Engineer: What surface does the binder cover on our target, the nucleoid-associated protein KDA58_15590 from a Planctomycetaceae bacterium?

The target is: MFQGLAQMAKLLSNPQEIQNQAQQMKSRLADMRLPGDAAEGRVQVEASGDHRILSISIDEQLLQEGPEIVQGHVLSACNAALERARSAAAQELSQLTSGLGLPGLDKFLG

The starting minibinder is: SAAEEMMEAIVEFIEKADEAKEALRGASKEALKRRVDEVLEEAKAEARRRLERLKREGEPGAEEAHETALRAFKMIRWLFPLRLELN

The two are predicted to dock like this:
Amino acid sequence: MFQGLAQMAKLLSNPQEIQNQAQQMKSRLADMRLPGDAAEGRVQVEASGDHRILSISIDEQLLQEGPEIVQGHVLSACNAALERARSAAAQELSQLTSGLGLPGLDKFLG
Amino acid sequence: SAAEEMMEAIVEFIEKADEAKEALRGASKEALKRRVDEVLEEAKAEARRRLERLKREGEPGAEEAHETALRAFKMIRWLFPLRLELN
């Protein structure tokens, strides 16, 4: 349903609120710890919602399989954590933009 | 009505900005921002032309609708760099 210009004017009458919501979104993403794992949990990685790797944990016995195998699992776990970070950021932006009711905005900003 | 005219101007801006984004896939973020700013200036010019016509026609609420469109353009333009930062 088209929401009309009057509803948009109401939302835009407080531009500080939109800016506050975006800043809160950025803060929530920075504070997130999004997991990724590989080797059935023997490699565990956490990433923030703003795409920083925060921790890497490797089971000690996995190290016995040699560096190439360990590197592959770490890579897989990092990519899994970062994909979750990308998904979290997309969800946050979608929530912010969907409240504006503008046709095509999600496509442009997605 | 003035509200409908200005909402159309906002939607047209979004559509043209999305077209510019897609046409510049692979370009630098700076080049993309410059192009979106060009589309924004074109949208502001179109909204002004609609305002002038609506005032000549005596359509009520033309200035209020135009001001709302300008605020929407600004908000959308502000959100675009945030998208680039998060994606």
């Amino acid at each position: 349903m088209f929401q009309g210009l009057a509803q948009m004017a109401k939302l835009l009458s407080n531009p500080q609120e939109i800016q506050n919501q975006a800043q809160q979104m950025k803060s929530r993403l920075a504070d997130m710890r999004l997991p990724g794992d590989a080797a059935e949990g023997r490699v565990q990685v956490e990433a923030s919602g703003d795409h920083r790797i925060l921790s890497i944990s490797i089971d000690e016995q996995l190290l016995q399989e040699g560096p190439e195998i360990v590197q592959g699992h770490v890579l897989s776990a990092c990519n899994a954590a970062l994909e979750r970070a990308r998904s979290a950021a997309a969800q946050e932006l979608s929530q912010l933009t969907s409240g504006l009711g503008l046709p095509g905005l999600d496509k442009f900003l997605g | 009505s003035a509200a409908e005219e200005m909402m159309e101007a906002i939607v047209e801006f979004i559509e043209k900005a999305d077209e510019a984004k897609e046409a510049l896939r692979g370009a630098s973020k700076e080049a993309l921002k410059r192009r979106v700013d060009e589309v924004l200036e074109e949208a502001k010019a179109e909204a002004r032309r609609r305002l002038e016509r609506l005032k000549r026609e005596g359509e009520p609420g033309a200035e209020e609708a135009h001001e709302t469109a300008l605020r929407a353009f600004k908000m959308i333009r502000w959100l675009f760099p945030l998208r680039l930062e998060l994606n």

Analyst: It covers a largely hydrophobic surface formed by helices and loops near both ends of the target chain. The binder's first helix lies mainly along target residues 102 to 108, and its third runs from the target's Leu5 to Leu29. Every structure and outcome here is a computed prediction, with no binding measured.

Engineer: Each step edits the baseline, the best design so far. What does Trp78→Phe do in the binder's third helix?

Analyst: It scores level with the baseline and is not kept. Tryptophan rests against the target's Gln19 and Ala22, while phenylalanine holds only Gln19. A smaller aromatic ring seems sufficient.

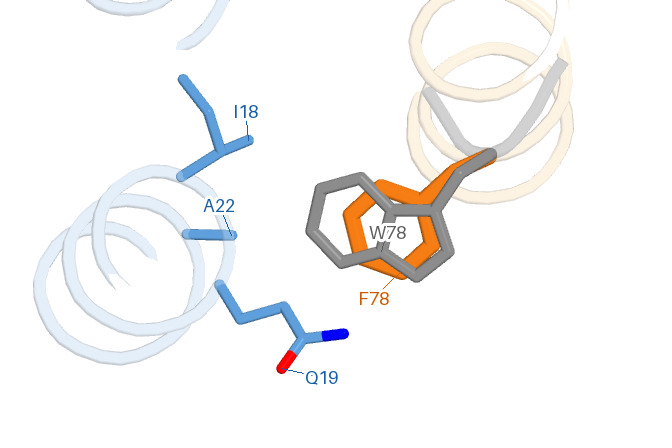
Trp78→Phe beside the target's Ile18, Gln19 and Ala22, with the old side chain gray, the new one orange and target residues blue. Here and below, any dashes link polar atoms that lie close in one sampled model; only those that persist from model to model count as bonds in the text.

Engineer: And Val36→Leu, in the second helix?

Analyst: The score hardly moves, so valine stays. The longer leucine settles against the target's Phe108, which valine only grazes, but small contacts slip elsewhere.

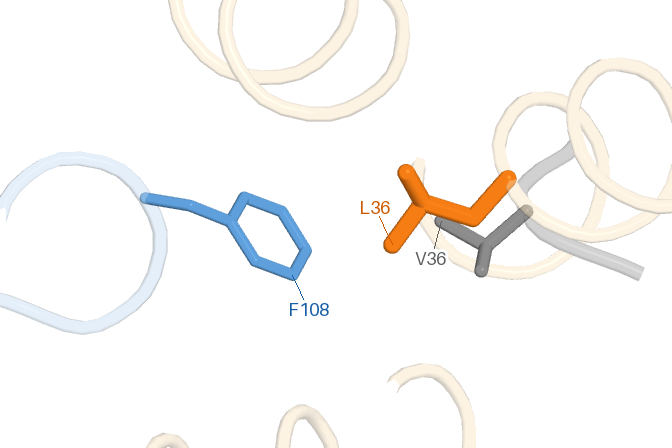
Val36→Leu near the target's Phe108.

Engineer: What about Lys21→Ile, Thr68→Val and Leu79→Phe together?

Analyst: They score far below the baseline, with no reliable placement of the binder. In the baseline, Lys21 hydrogen-bonds to the target backbone at Lys107 and Phe108, Thr68 meets Leu5 and Ala9, and Leu79 meets Leu109. Isoleucine cannot make those side-chain bonds, and phenylalanine might crowd its site, but the effects can't be separated.

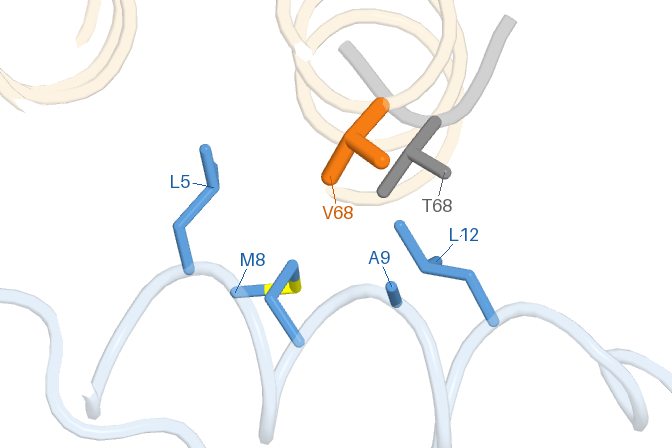
Thr68→Val by the target's Leu5, Met8, Ala9 and Leu12.

Engineer: How does Leu79→Ile fare?

Analyst: It ties with the baseline, which stands. Both isomers lean on the target's Leu109, so moving the side chain's branch appears to matter little.

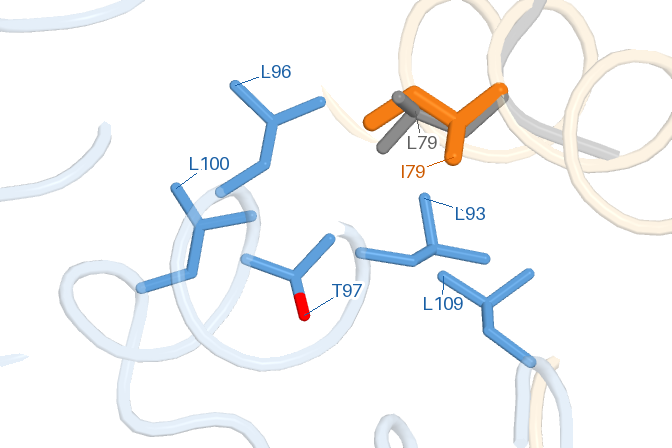
Leu79→Ile among the target's Leu93, Leu96, Leu100 and Leu109.

Engineer: Suppose we combine Ile14→Arg, Phe80→Arg and Glu85→Ala.

Analyst: That scores far below the baseline, and the complex can't be modelled with confidence. Ile14 normally sits against the target's Leu102, Gly104 and Leu105, Phe80 against Phe108 and Leu109, and Glu85 forms a salt bridge with Lys26. Two nonpolar contacts become charged and an ion pair goes, so there are several possible causes.

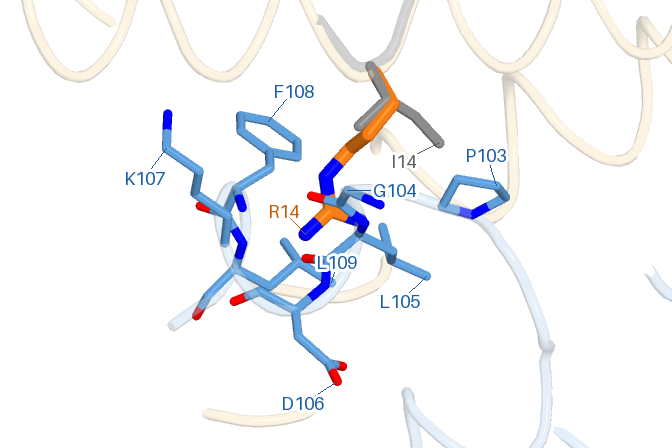
Ile14→Arg, laid onto the earlier design's pose, near the target's Gly104, Leu105 and Phe108.

Engineer: And Ile14→Arg alone?

Analyst: It too scores far below the baseline, again without a dependable binding position, so this edit suffices to do the damage. The target's Leu102 and Leu105 offer a greasy surface, probably a poor place to bury a long, charged side chain.

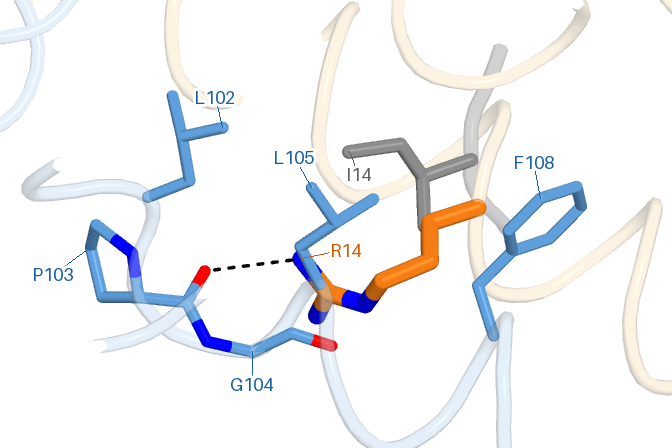
Ile14→Arg facing the target's Leu102, Gly104 and Leu105.

Engineer: What comes of Ile14→Leu with Phe80→His and Asn87→Arg?

Analyst: The trio scores below the baseline. Leu14 keeps isoleucine's partners and adds the target's Phe108, and Arg87, at the binder's tip, gains a hydrogen bond to the Gly110 backbone. The more polar His80 holds Phe108 but loses Leu109. That loss may contribute, though no edit is isolated.

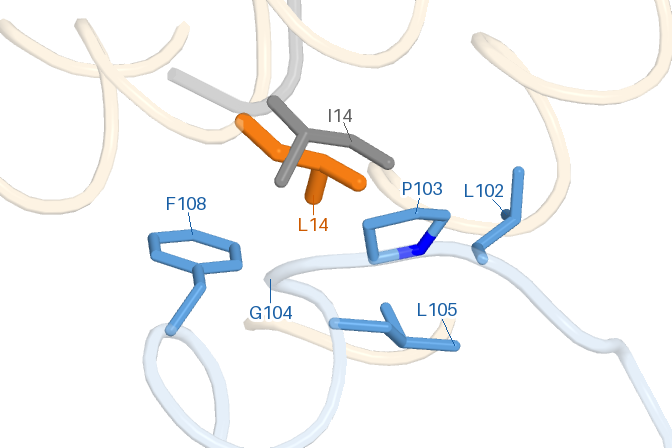
Ile14→Leu beside the target's Leu102, Gly104, Leu105 and Phe108.

Engineer: What about Phe80→Glu by itself?

Analyst: This scores below the baseline too. Glutamate still touches the target's Phe108 and Leu109, so the likely problem is chemistry: a carboxylate is a poor substitute for an aromatic ring against two hydrophobic side chains.

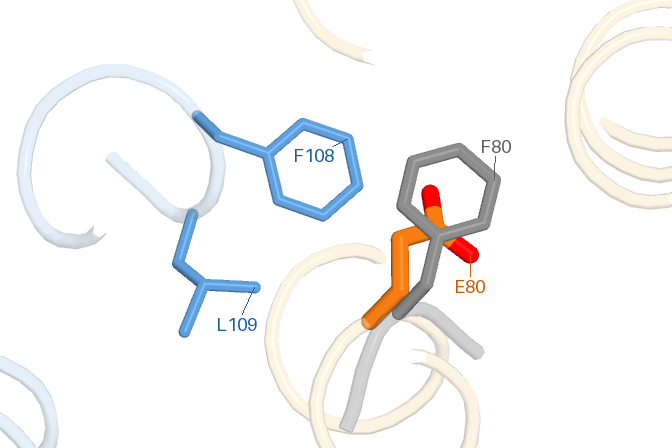
Phe80→Glu next to the target's Phe108 and Leu109.

Engineer: How about Leu86→Tyr, at the end of the third helix?

Analyst: It scores above the baseline and is carried forward. Leucine reaches only the target's Leu29, whereas tyrosine also meets Lys26, Asp50 and Ala89. A broad ring with a polar tip plausibly suits this mixed patch. There is a backbone hydrogen bond to His51 too, but that also appears in leucine variants that bring no gain.

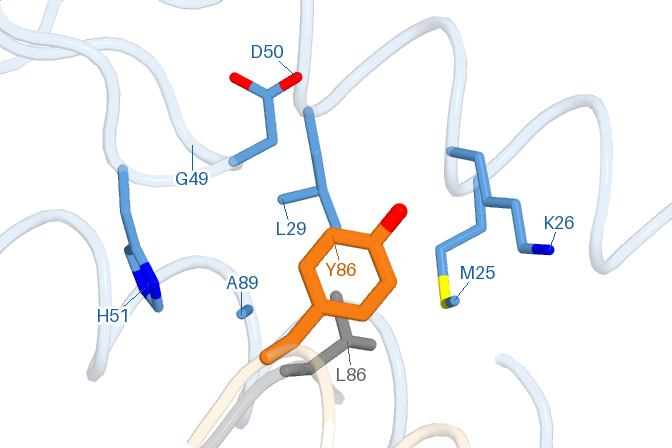
Leu86→Tyr among the target's Lys26, Leu29, Asp50, His51 and Ala89.

Engineer: With Tyr86 in place, what does Lys74→Gln change?

Analyst: The score is essentially unchanged, and lysine stays. Neither side chain has a lasting contact with the target, so this third-helix charge seems dispensable.

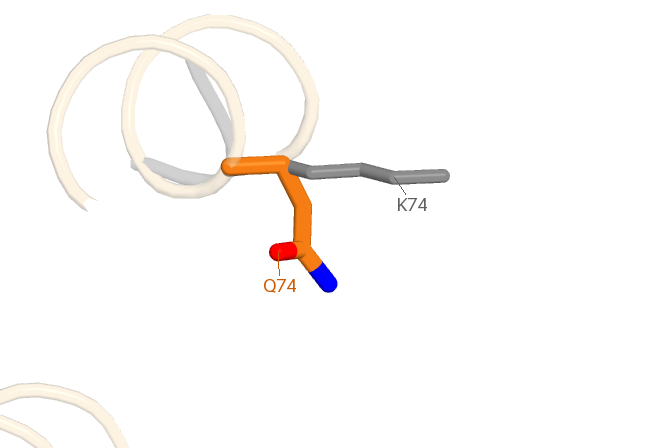
Lys74→Gln, with no target residue close enough to draw.

Engineer: And Met75→Arg, Leu82→Gln and Asn87→Ser as a set?

Analyst: They score far below the baseline, leaving the binder's position uncertain. Met75 ordinarily nestles against the target's Leu12 and Leu100, while Leu82 and Asn87 only brush the target in this baseline. A charge between those leucines is a plausible culprit, but the other edits may share the blame.

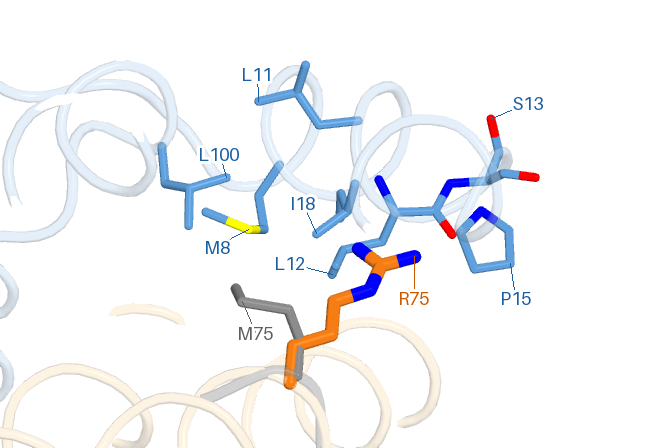
Met75→Arg, laid onto the earlier design's pose, near the target's Met8, Leu12, Ile18 and Leu100.

Engineer: What if Lys74→Gln and Trp78→Phe are joined by Arg83→Trp?

Analyst: The combination scores on a par with the baseline and is set aside. Gln74 stays clear of the target, and Phe78 meets its Gln19 and Ala22. Like arginine, Trp83 lies on Leu93 and Leu109 and hydrogen-bonds to the Gly110 backbone, and it adds a bond to the Leu109 backbone. Tryptophan apparently can fill arginine's role, offering both nonpolar surface and a hydrogen-bond donor.

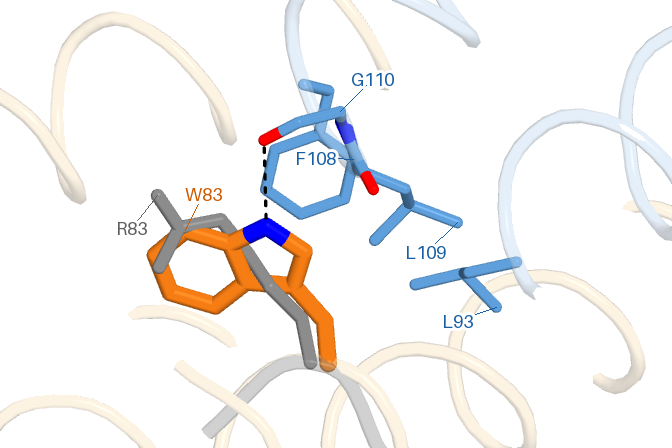
Arg83→Trp by the target's Leu93, Leu109 and Gly110.

Engineer: How do Thr68→Val, Arg83→Trp and Asn87→Gln do together?

Analyst: They score above the baseline, and all three are kept. Val68 retains threonine's contacts with the target's Leu5, Met8 and Ala9, with a methyl replacing the hydroxyl. Trp83 retains arginine's contacts, and Gln87 just skims His51. Elsewhere, the binder's Ile14 gains Phe108, and its Leu82 settles onto Met25 and Lys26. A better hydrophobic match may explain the gain, but no single edit can take the credit.

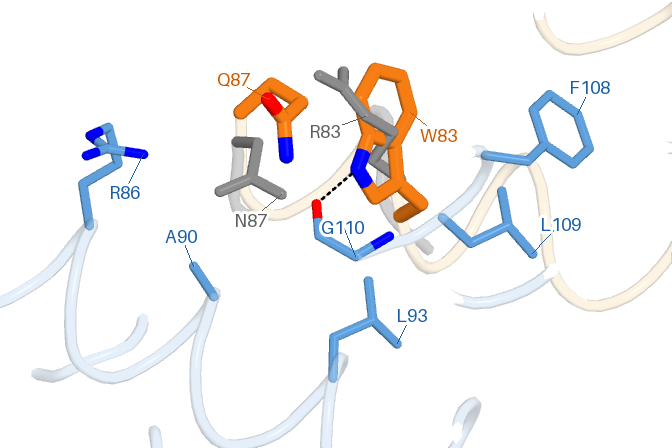
Arg83→Trp and Asn87→Gln near the target's Ala90, Leu93, Leu109 and Gly110.

Engineer: From there, what does Gln87→His do?

Analyst: It scores about even with the baseline, so glutamine remains. A glancing contact with the target's His51 gives way to one with Gly110, suggesting this terminal residue carries little of the interface.

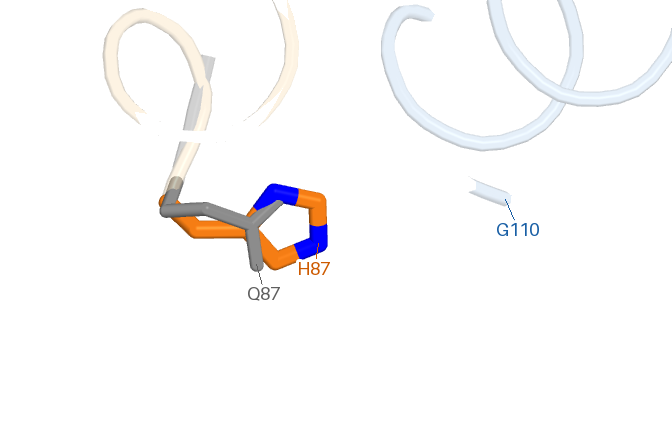
Gln87→His near the target's Gly110.

Engineer: And Pro81→Leu, within the third helix?

Analyst: That scores above the baseline and is adopted. Neither residue makes steady contact with the target. Nearby, the binder's Trp78 gains the target's Ile18 and Trp83 gains a hydrogen bond to the Leu109 backbone, though Ile76 loses Leu105 and Phe108. Proline interrupts a helix's backbone hydrogen bonding, so leucine may help by letting this helix form more regularly.

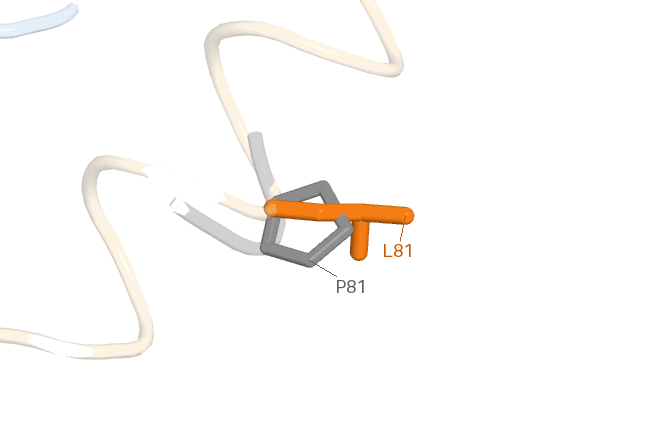
Pro81→Leu, with no target residue near enough to show.

Engineer: What happens with Glu85→Gln?

Analyst: It scores much the same as the baseline and is not kept. Glutamate's salt bridge with the target's Lys26 fades to a light touch, so that ion pair appears to add little.

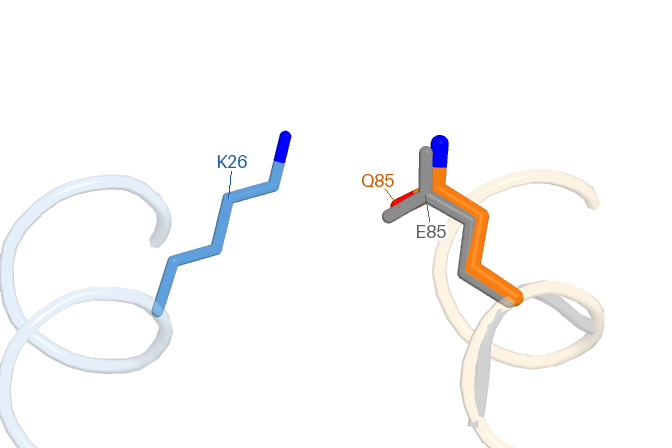
Glu85→Gln beside the target's Lys26.

Engineer: Now take Ile14→Leu, Lys21→Ile and Glu85→Asp.

Analyst: Together they score far below the baseline. Leu14 loses the target's Leu102 and Gly104. Ile21 still touches Phe108 but lacks lysine's backbone hydrogen bonds, and the shorter Asp85 loses Lys26. The binder's Asp18 also loses its salt bridge to Lys107. Since the Lys26 bridge seems expendable, a loosened first helix is the likelier cause, without singling out either edit there.

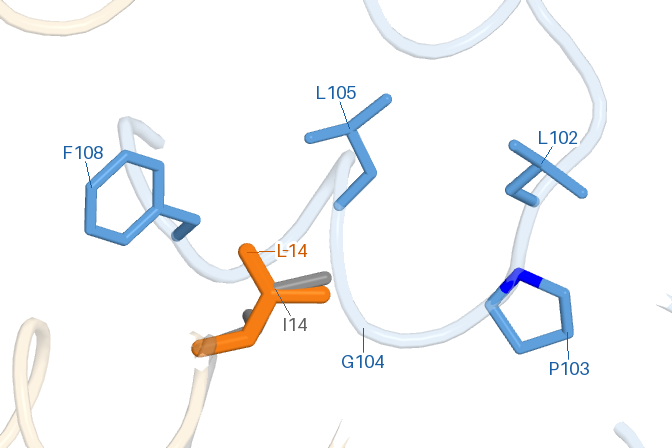
Ile14→Leu by the target's Leu102, Gly104, Leu105 and Phe108.

Engineer: What about Arg71→Lys, in the third helix?

Analyst: The score stays level, and arginine is retained. Both lie against the target's Leu12, presumably through the hydrocarbon stretch that each provides.

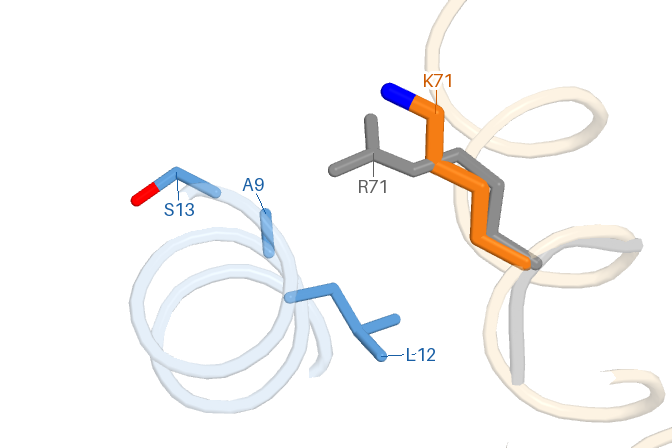
Arg71→Lys near the target's Ala9, Leu12 and Ser13.

Engineer: And Ala65→Ser, earlier in that helix?

Analyst: It scores neither above nor below the baseline, so alanine stays. Both small side chains merely graze the target's Leu5, and the added hydroxyl finds no target partner.

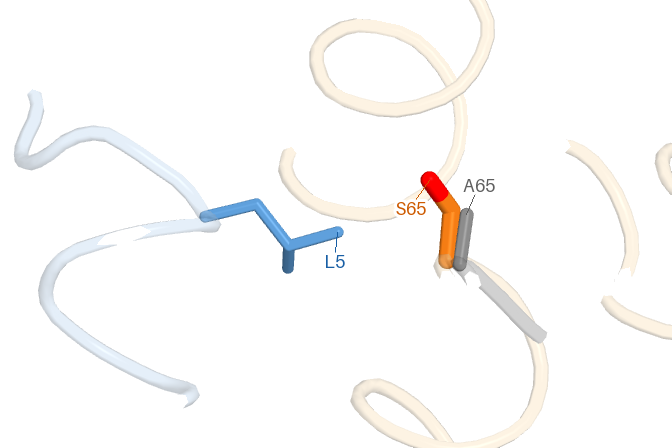
Ala65→Ser near the target's Leu5.

Engineer: Which design comes out best overall?

Analyst: The one carrying Thr68→Val, Pro81→Leu, Arg83→Trp, Leu86→Tyr and Asn87→Gln. It scores far above the start, and its interface is predicted with confidence.

Its sequence is: SAAEEMMEAIVEFIEKADEAKEALRGASKEALKRRVDEVLEEAKAEARRRLERLKREGEPGAEEAHEVALRAFKMIRWLFLLWLEYQ

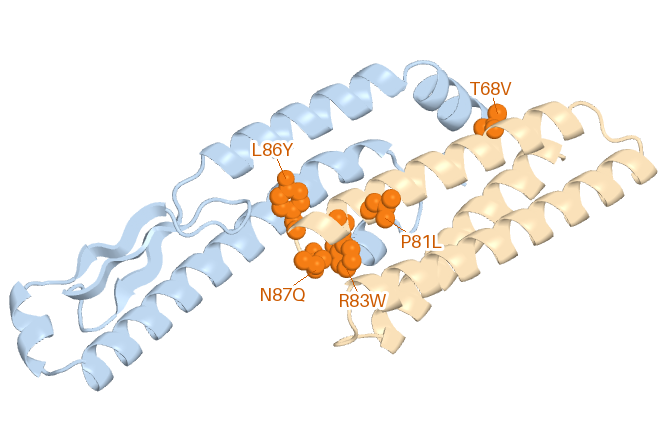
The whole final complex, with the target pale blue, the binder pale orange and side chains that differ from the start as orange spheres.

Engineer: So what does this target want from a binder?

Analyst: The predictions favor hydrophobic side chains along the target's tail: Ile14 against Leu102, Leu105 and Phe108, and Phe80 against Phe108 and Leu109. They favor tyrosine at binder position 86, covering the target's Leu29, Asp50 and Ala89, and leucine over proline at 81.

With less certainty, because the evidence comes from combined edits, they favor the binder's Lys21 as a donor to the target backbone, Met75 against Leu12 and Leu100, and Val68 and Trp83 on their nonpolar patches. Binder positions 65, 71, 74, 78, 79, 85 and 87 each tolerate a modest swap.

The clearest things to avoid are arginine at 14 and glutamate at 80, and arginine at 75 and isoleucine at 21 are suspect. Above all, the predictions favor keeping charges off the target's hydrophobic surface.